# Editing a nanobody against a GSU2403 family protein

The starting design was a 117-residue nanobody, modelled with all three binding loops (CDRs) against a bacterial GSU2403 family protein with a nucleotidyltransferase fold. All structures and binding effects here are computed estimates that experiments would have to confirm.

Target sequence: MILLVDPWVITAGPQNGIPLEPPVDLQVANPLCFMVQKLLIKKDRKSAKHAQDLLYIYDTISLFGHLLPLFKDCWNTSVHPALGDMGDTVAREWDASFAHVTDAIRQAALIPADRKLSPEELQATCRYAFDRIVR

Starting nanobody: EVQLVESGGGLVQPGGSLRLSCVGSGRGFLGYHVGWYRQAPGQEPEFLARIGPVGLETYADSVKGRFTISRDLAKSTVYLQMDYLKPEDTAVYYCNAYSNLFNDEAWGQGTQVTVSS

In silico complex, binder last:
């Protein structure tokens, strides 16, 4: 399962404002792997779910955008090897999903009713990240 | 909440250069789009340039080729390098940070740039 590749570890406990004694180490999905998983499941998604997945990808990139070099290293050393033959499929899907402003991207940009997110910003941000991580 | 502090404004001769700095603070600042606007008296604010959380740079046509936005992630600082300055560039320059993810926007207090002989 791609979500188990190179997981991030966070510590939950009193030093983080969480009332757990003793502190617990939690494994969470690597953000790159989260995005890759959304691209892999596209063919199993209805249109509205796919639009939601594109927004999740945009939000993940926005939150962790300063870590693109780390994601590039992770893609090359861990994620692409773990995908095997599916690695090229994910790369083609990332490229196709964000090559231009699509109806799916327009749908995704409308999901946050209280955010001013343009389809152009969504497309450009996710495309730029693809170029830095995969290529 | 993020907070922004601009610096680097001043008086410069036509054809000169100036570099503005915007130091950001607050959790999540690196996930904001950070950019520059300017406003001359009696005019609407004008967008100049922005750098997004991934490093994607966007420029207004009026300054493309003369202004360059950049950032230093370790210092939480965004720079605006302004070259070949003209009297028409005289304005108060404001740093802006916004995040669609956090639904948040912050402005600096502004720094004056005057291009005059």
């Amino acid at each position: 399962m791609i979500l188990l590749v190179d997981p991030w570890v966070i510590t939950a406990g009193p030093q983080n404002g969480i009332p757990l004694e003793p502190p617990v180490d939690l494994q969470v999905a690597n953000p790159l792997c989260f995005m890759v998983q959304k691209l892999l499941i596209k063919k199993d998604r209805k249109s509205a779910k796919h639009a939601q997945d594109l927004l999740y990808i945009y939000d993940t990139i926005s939150l962790f955008g300063h870590l693109l070099p780390l994601f590039k290293d992770c893609w090359n050393t861990s994620v692409h090897p773990a995908l095997g033959d599916m690695g090229d499929t994910v790369a083609r899907e990332w490229d196709a999903s964000f090559a231009h402003v699509t109806d799916a991207i327009r749908q995704a940009a409308l999901i946050p009713a209280d955010r001013k997110l343009s389809p152009e910003e969504l497309q450009a941000t996710c495309r730029y990240a693809f170029d830095r991580i995969v290529r | 909440e993020v907070q922004l502090v601009e610096s680097g404004g001043g008086l410069v001769q036509p054809g000169g250069s100036l570099r503005l700095s915007c130091v950001g603070s607050g959790r999540g600042f690196l996930g904001y789009h950070v950019g520059w606007y300017r406003q001359a008296p009696g005019q609407e604010p004008e967008f100049l340039a922005r750098i997004g959380p991934v490093g994607l740079e966007t420029y207004a046509d009026s300054v493309k080729g003369r202004f360059t936005i950049s950032r230093d992630l370790a210092k939480s600082t965004v720079y605006l390098q302004m070259d070949y300055l003209k009297p028409e560039d005289t304005a108060v320059y404001y740093c802006n940070a916004y995040s669609n993810l956090f639904n948040d926007e912050a402005w600096g207090q502004g720094t004056q740039v005057t291009v005059s002989s």

Numbering runs sequentially along each chain and follows no antibody scheme. In CDR1, His33 hydrogen-bonded to target Glu121, while Leu30 joined framework Leu73 against target His66. In CDR2, Pro53, Val54 and Leu56 lay across the target's helices, from Ser62 to Tyr128. CDR3 reached target Glu121 and the loop from Asp114 to Leu117, and its Leu101 rested on target Asp59 and Leu63.

Each mutant was made from, and compared with, the parent sequence, meaning the best design up to that point. Edits were kept only when predicted binding improved.

## CDR1 and CDR2 on the helices

Gly31Ser added a small polar side chain in CDR1, where the glycine had only grazed target Ser62. The predicted result was an improvement on the starting design. Ser31 hydrogen-bonded to the backbone of target Leu63, probably because its short hydroxyl group could reach the main chain without crowding it. This mutant became the parent sequence.

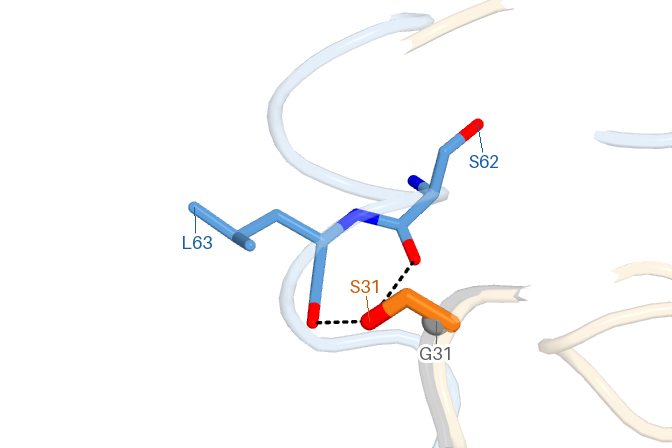
Gly31Ser beside target Ser62 and Leu63, with the old side chain gray, the new one orange and target residues blue. Only one of the repeated predictions is pictured each time, with dashes for its possible hydrogen bonds; a bond that most other predictions lack is treated as absent in the text.

Leu56Met replaced the CDR2 leucine that rested on target Ala124 and Tyr128. According to the prediction, this mutant bound about as well as the parent sequence. Methionine covered the same two residues, although the nanobody's Tyr98 lost its hydrogen bond to target Glu121. One greasy side chain apparently stood in for another, and Leu56 stayed.

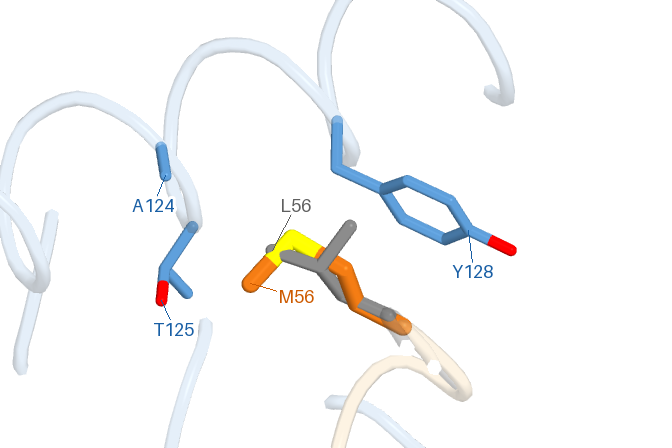
Leu56Met with target Ala124, Thr125 and Tyr128.

Val54Asp + Gly55Arg put two charges into CDR2. Val54 had sat against target Leu68, Thr125 and Tyr128, and Gly55 had just brushed that tyrosine. The mutant was predicted to be a far worse binder than the parent sequence, and it could not be placed reliably on the target. Burying aspartate on a mostly nonpolar patch could be costly, as could losing the glycine, but the pair did not separate these effects.

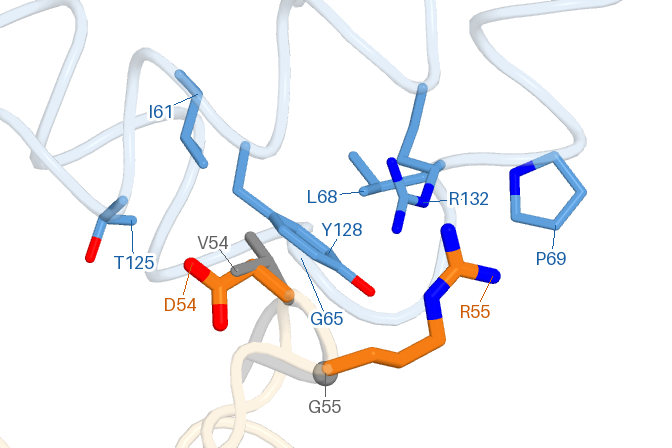
Val54Asp + Gly55Arg laid onto the parent's pose, with target Ile61, Gly65, Leu68, Pro69, Thr125, Tyr128 and Arg132.

## CDR3 and the tip of CDR2

Tyr98Arg + Asn100Ser changed two polar CDR3 residues. Tyr98 had hydrogen-bonded to target Glu121. Asn100 had hydrogen-bonded to target Tyr58, Arg115 and Glu121, also leaning on the tyrosine and reaching the arginine through its backbone. For predicted binding, the pair was beneficial.

Arg98 formed a salt bridge with Glu121. Ser100 kept the backbone bond to Arg115, bonded to the main chain of target Lys116 and touched target Leu117, while the nanobody's Asn103 settled against Arg115. Pairing opposite charges was a plausible source of the gain, though neither edit could be credited alone. Both entered the parent sequence.

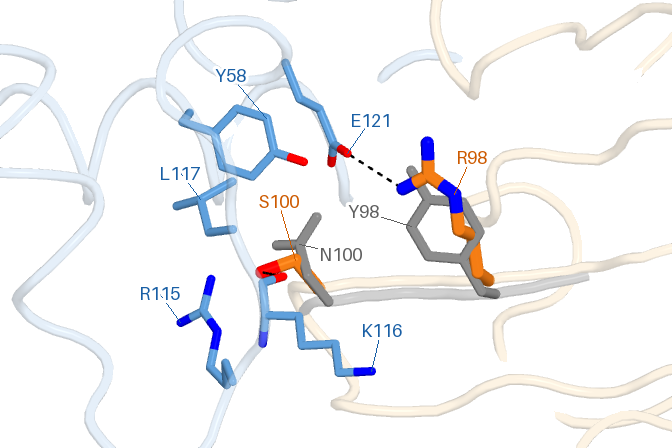
Tyr98Arg + Asn100Ser with target Tyr58, Arg115, Lys116, Leu117 and Glu121.

Val54Ala trimmed the CDR2 side chain that lay on target Leu68, Thr125 and Tyr128. The edit raised predicted affinity over the parent sequence. Ala54 still met Leu68 and Tyr128 but no longer Thr125, so added contact did not explain the gain. A lone methyl group may have fitted this spot more comfortably than branched valine. The edit was carried forward.

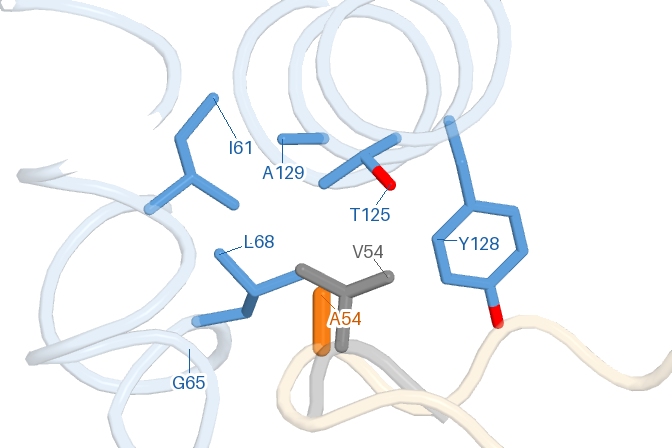
Val54Ala with target Ile61, Gly65, Leu68, Thr125, Tyr128 and Ala129.

Phe102Pro altered a CDR3 residue that made only glancing contact with target Leu63. The predicted result was a large regression from the parent sequence, with no dependable binding arrangement. Proline restricts the backbone and lacks an amide hydrogen, so it may have distorted the loop that presented Ser100, Leu101 and Asn103.

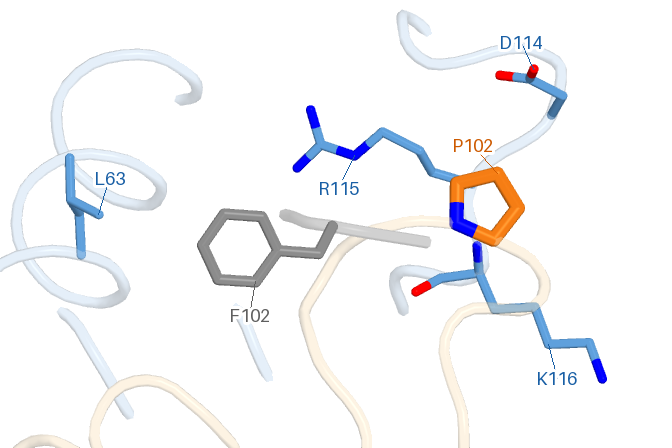
Phe102Pro laid onto the parent's pose, with target Leu63, Asp114, Arg115 and Lys116.

Pro53Glu replaced the CDR2 proline that rested on target Ser62 and shared a backbone-to-backbone hydrogen bond with target His66. According to the prediction, the mutant bound far worse than the parent sequence. Its position on the target was too uncertain to read contacts from. The proline ring probably held the loop in shape, which a long, flexible, charged side chain would not do.

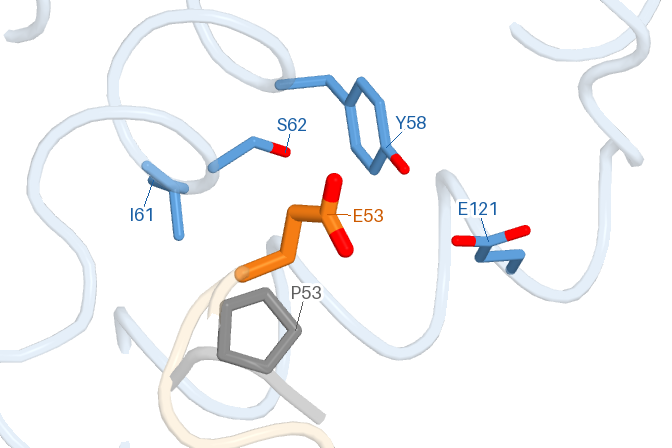
Pro53Glu with target Tyr58, Ile61, Ser62 and Glu121.

Ser100Arg enlarged the CDR3 serine, which in the parent sequence bonded to target Arg115 through both backbone and side chain, bonded to the Lys116 main chain and touched Leu117. This mutant was expected to be a worse binder. Arg100 retained only the backbone bond to Arg115 and the Leu117 contact. It likely could not reproduce the short reach of a hydroxyl, and it brought positive charge to an already basic stretch of the target.

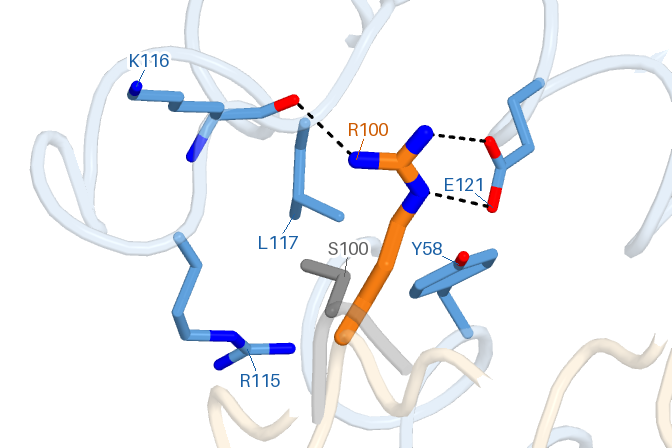
Ser100Arg with target Tyr58, Arg115, Lys116, Leu117 and Glu121.

Pro53Glu + Leu56Met combined two CDR2 edits, removing the proline against target Ser62 and His66 and the leucine on target Ala124 and Tyr128. For predicted binding, the combination was very harmful relative to the parent sequence, and no trustworthy placement emerged. Pro53Glu had done similar damage alone and Leu56Met had been neutral in an earlier parent, so the proline edit was the likely cause.

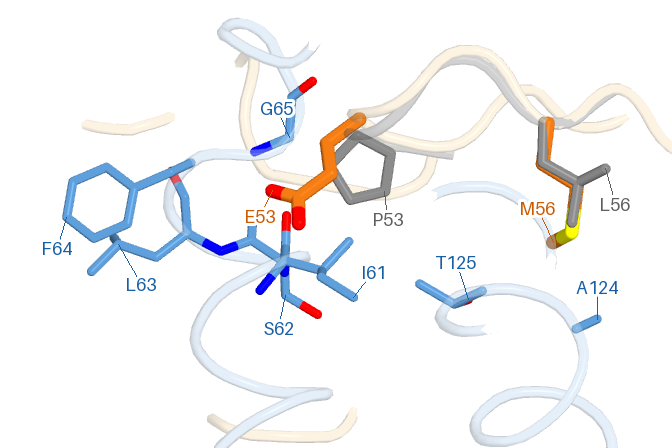
Pro53Glu + Leu56Met laid onto the parent's pose, with target Ile61, Ser62, Leu63, Phe64, Gly65, Ala124 and Thr125.

## The CDR2 turn beside Tyr128

Gly55Glu gave an acidic side chain to the glycine that skimmed target Tyr128. The edit sharply lowered predicted affinity from that of the parent sequence. Glu55 hardly reached the tyrosine either, while the nanobody's Ala54 came off Tyr128 and its Leu30 came off target His66. Glycine can adopt backbone angles that strain other residues, so the turn may have shifted.

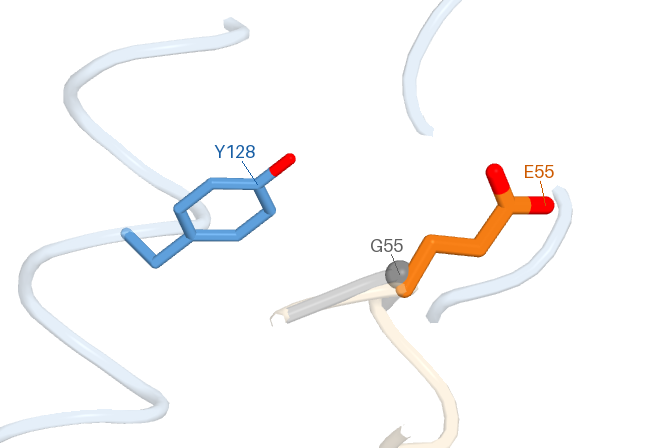
Gly55Glu with target Tyr128.

Gly55Gln placed an uncharged side chain of similar size at the same lightly touching position. The computed result was a large regression from the parent sequence. Gln55 only brushed target His66 and Tyr128. Ala54 again lost Tyr128, and the nanobody's His33 lost its hydrogen bond to target Glu121. Negative charge alone therefore seemed not to explain the glutamate result.

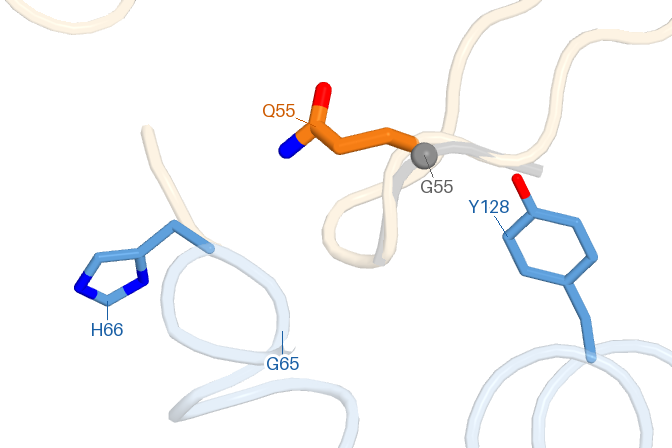
Gly55Gln with target Gly65, His66 and Tyr128.

## Around Ser62 and Leu63

Ser31Leu replaced the CDR1 serine, which in the parent sequence hydrogen-bonded to the backbones of target Ser62 and Leu63 and nestled against the latter. According to the prediction, this mutant bound far worse, and its placement was unreliable. Leucine has no side-chain hydrogen-bond donor, and its branched bulk probably did not fit so near the target's main chain.

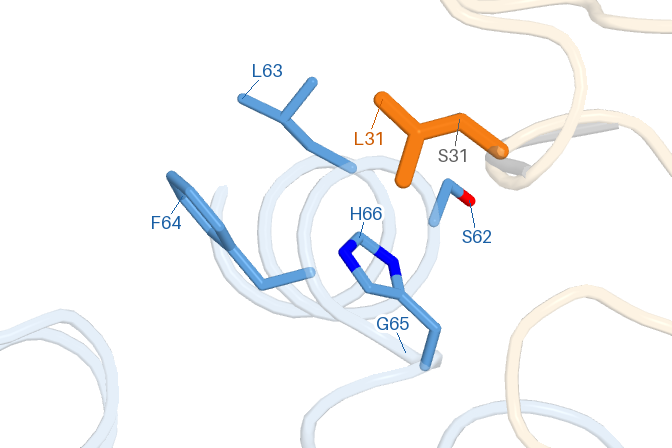
Ser31Leu laid onto the parent's pose, with target Ser62, Leu63, Phe64, Gly65 and His66.

Pro53Asn put a compact amide in place of the proline that lay on target Ser62 and bonded through its backbone to target His66. The mutant was predicted to be a much poorer binder than the parent sequence. Asn53 kept the Ser62 contact and added a hydrogen bond to it, but the His66 bond disappeared and neighbouring Ala54 left target Leu68. As with glutamate, the loop seemed to need the shape that proline imposed.

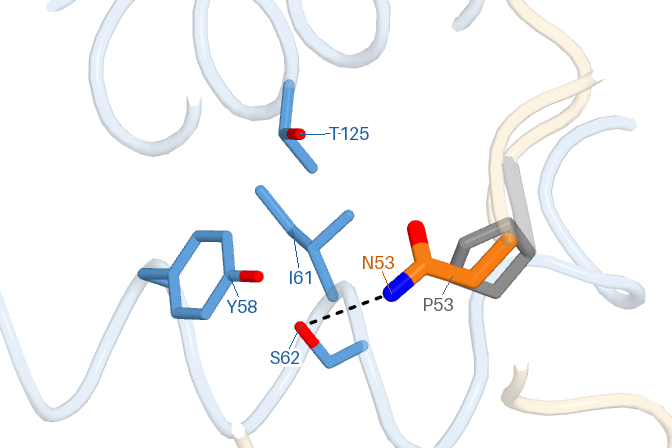
Pro53Asn with target Tyr58, Ile61, Ser62 and Thr125.

Phe102Met exchanged the CDR3 ring at the fringe of target Leu63 for a flexible nonpolar chain. For predicted binding, the edit was about inconsequential, and the parent sequence stood. Met102 made no lasting target contact, suggesting that this side chain mattered little provided the backbone was not constrained. The nanobody's Ser31 also lost both bonds to the target backbone, and the contacts did not explain why that carried no clear cost.

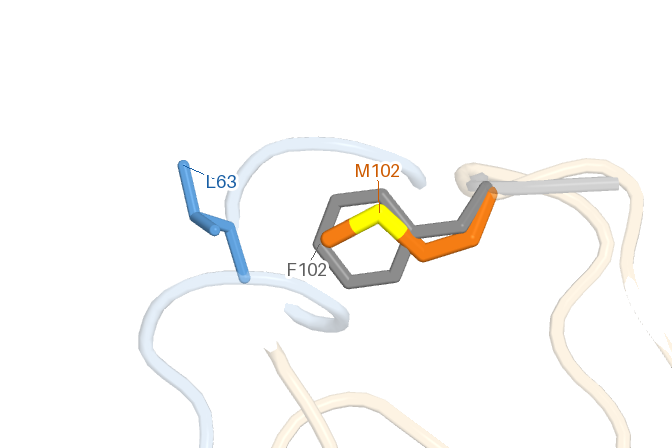
Phe102Met with target Leu63.

Ser31Arg introduced a long, charged hydrogen-bond donor where serine had engaged the main chain of target Ser62 and Leu63. The edit lowered predicted affinity relative to the parent sequence. Arg31 still bonded to and lay against Leu63, but the Ser62 bond was gone, and the nanobody's Leu30 and Leu73 both left target His66. Hydrogen bonding may have made arginine less damaging than leucine, while its size probably displaced nearby contacts.

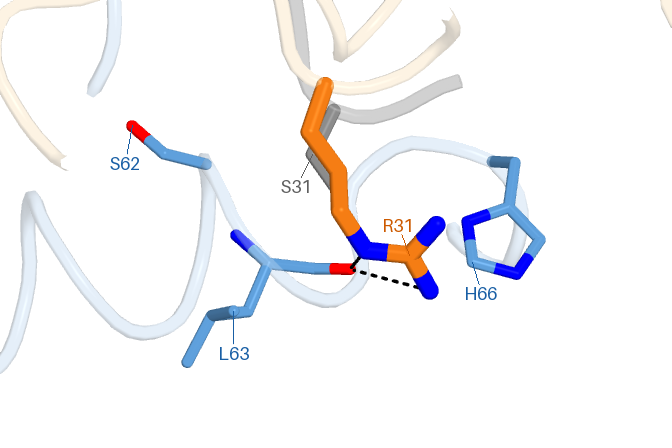
Ser31Arg with target Ser62, Leu63 and His66.

## The Ala124 and Tyr128 surface

Leu56Gln made a polar residue of the CDR2 leucine covering target Ala124 and Tyr128. The predicted result was a regression from the parent sequence. Gln56 stayed on Tyr128 and gained a hydrogen bond to target Thr125, but gave up Ala124. Since methionine had kept both contacts and held its own, nonpolar coverage appeared more valuable here than the new bond.

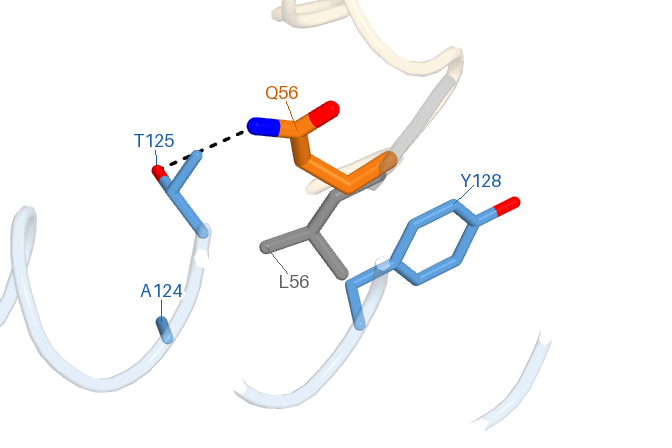
Leu56Gln with target Ala124, Thr125 and Tyr128.

Gly55Ala added just a methyl group to the CDR2 glycine at the edge of target Tyr128. According to the prediction, the mutant bound far worse than the parent sequence. Ala55 scarcely met the tyrosine, and Ala54 lost its hold on it, just as with glutamate and glutamine at position 55. That so small a side chain did this pointed to a turn that needed glycine's backbone freedom, or had no spare room.

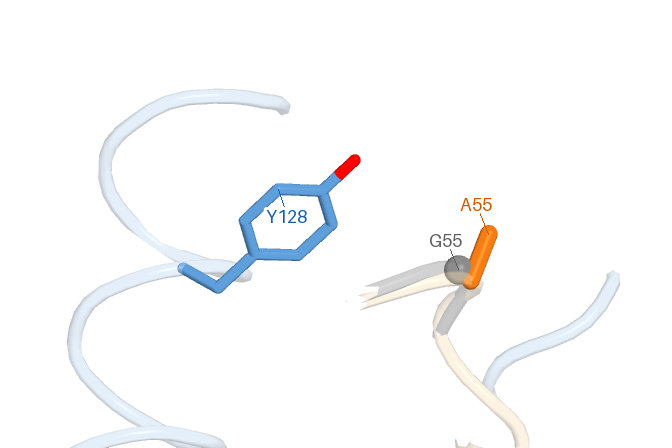
Gly55Ala with target Tyr128.

## The whole interface

The best design carried Gly31Ser + Val54Ala + Tyr98Arg + Asn100Ser. It was predicted to bind far better than the starting nanobody, with a confidently modelled interface.

Final nanobody: EVQLVESGGGLVQPGGSLRLSCVGSGRGFLSYHVGWYRQAPGQEPEFLARIGPAGLETYADSVKGRFTISRDLAKSTVYLQMDYLKPEDTAVYYCNARSSLFNDEAWGQGTQVTVSS

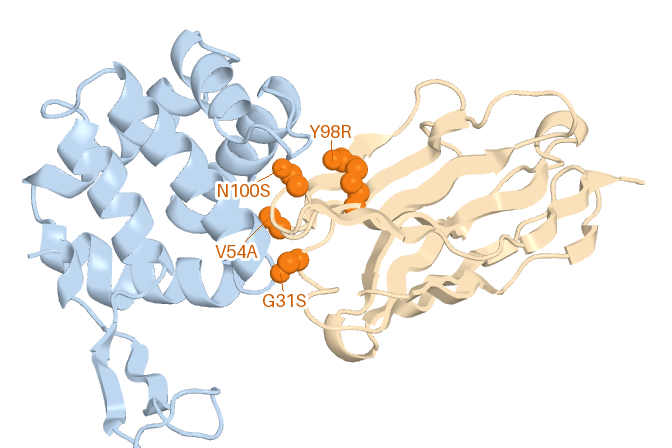
The final complex, with the target pale blue, the nanobody pale orange and side chains that differ from the start as orange spheres.

Against this target, the predictions favored small side chains at the closest approaches: serine at nanobody position 31 for the backbone of target Ser62 and Leu63, and alanine at 54 against target Leu68 and Tyr128. They favored keeping Pro53 and Gly55, apparently for the shape of CDR2, and a nonpolar leucine or methionine at 56 over target Ala124 and Tyr128.

In CDR3, they favored Arg98 and Ser100 as a pair, the first offering positive charge to target Glu121 and the second a short hydroxyl to the Arg115 to Leu117 loop. The nanobody's Leu30, His33, Leu73, Leu101 and Asn103 also contributed contacts, but were never varied.

The predictions argued against bulky residues at 31, arginine at 100, a polar glutamine at 56, proline at 102 and every replacement tried at 53 or 55. At 53 and 56, a new hydrogen bond did not make up for what the original residue had provided.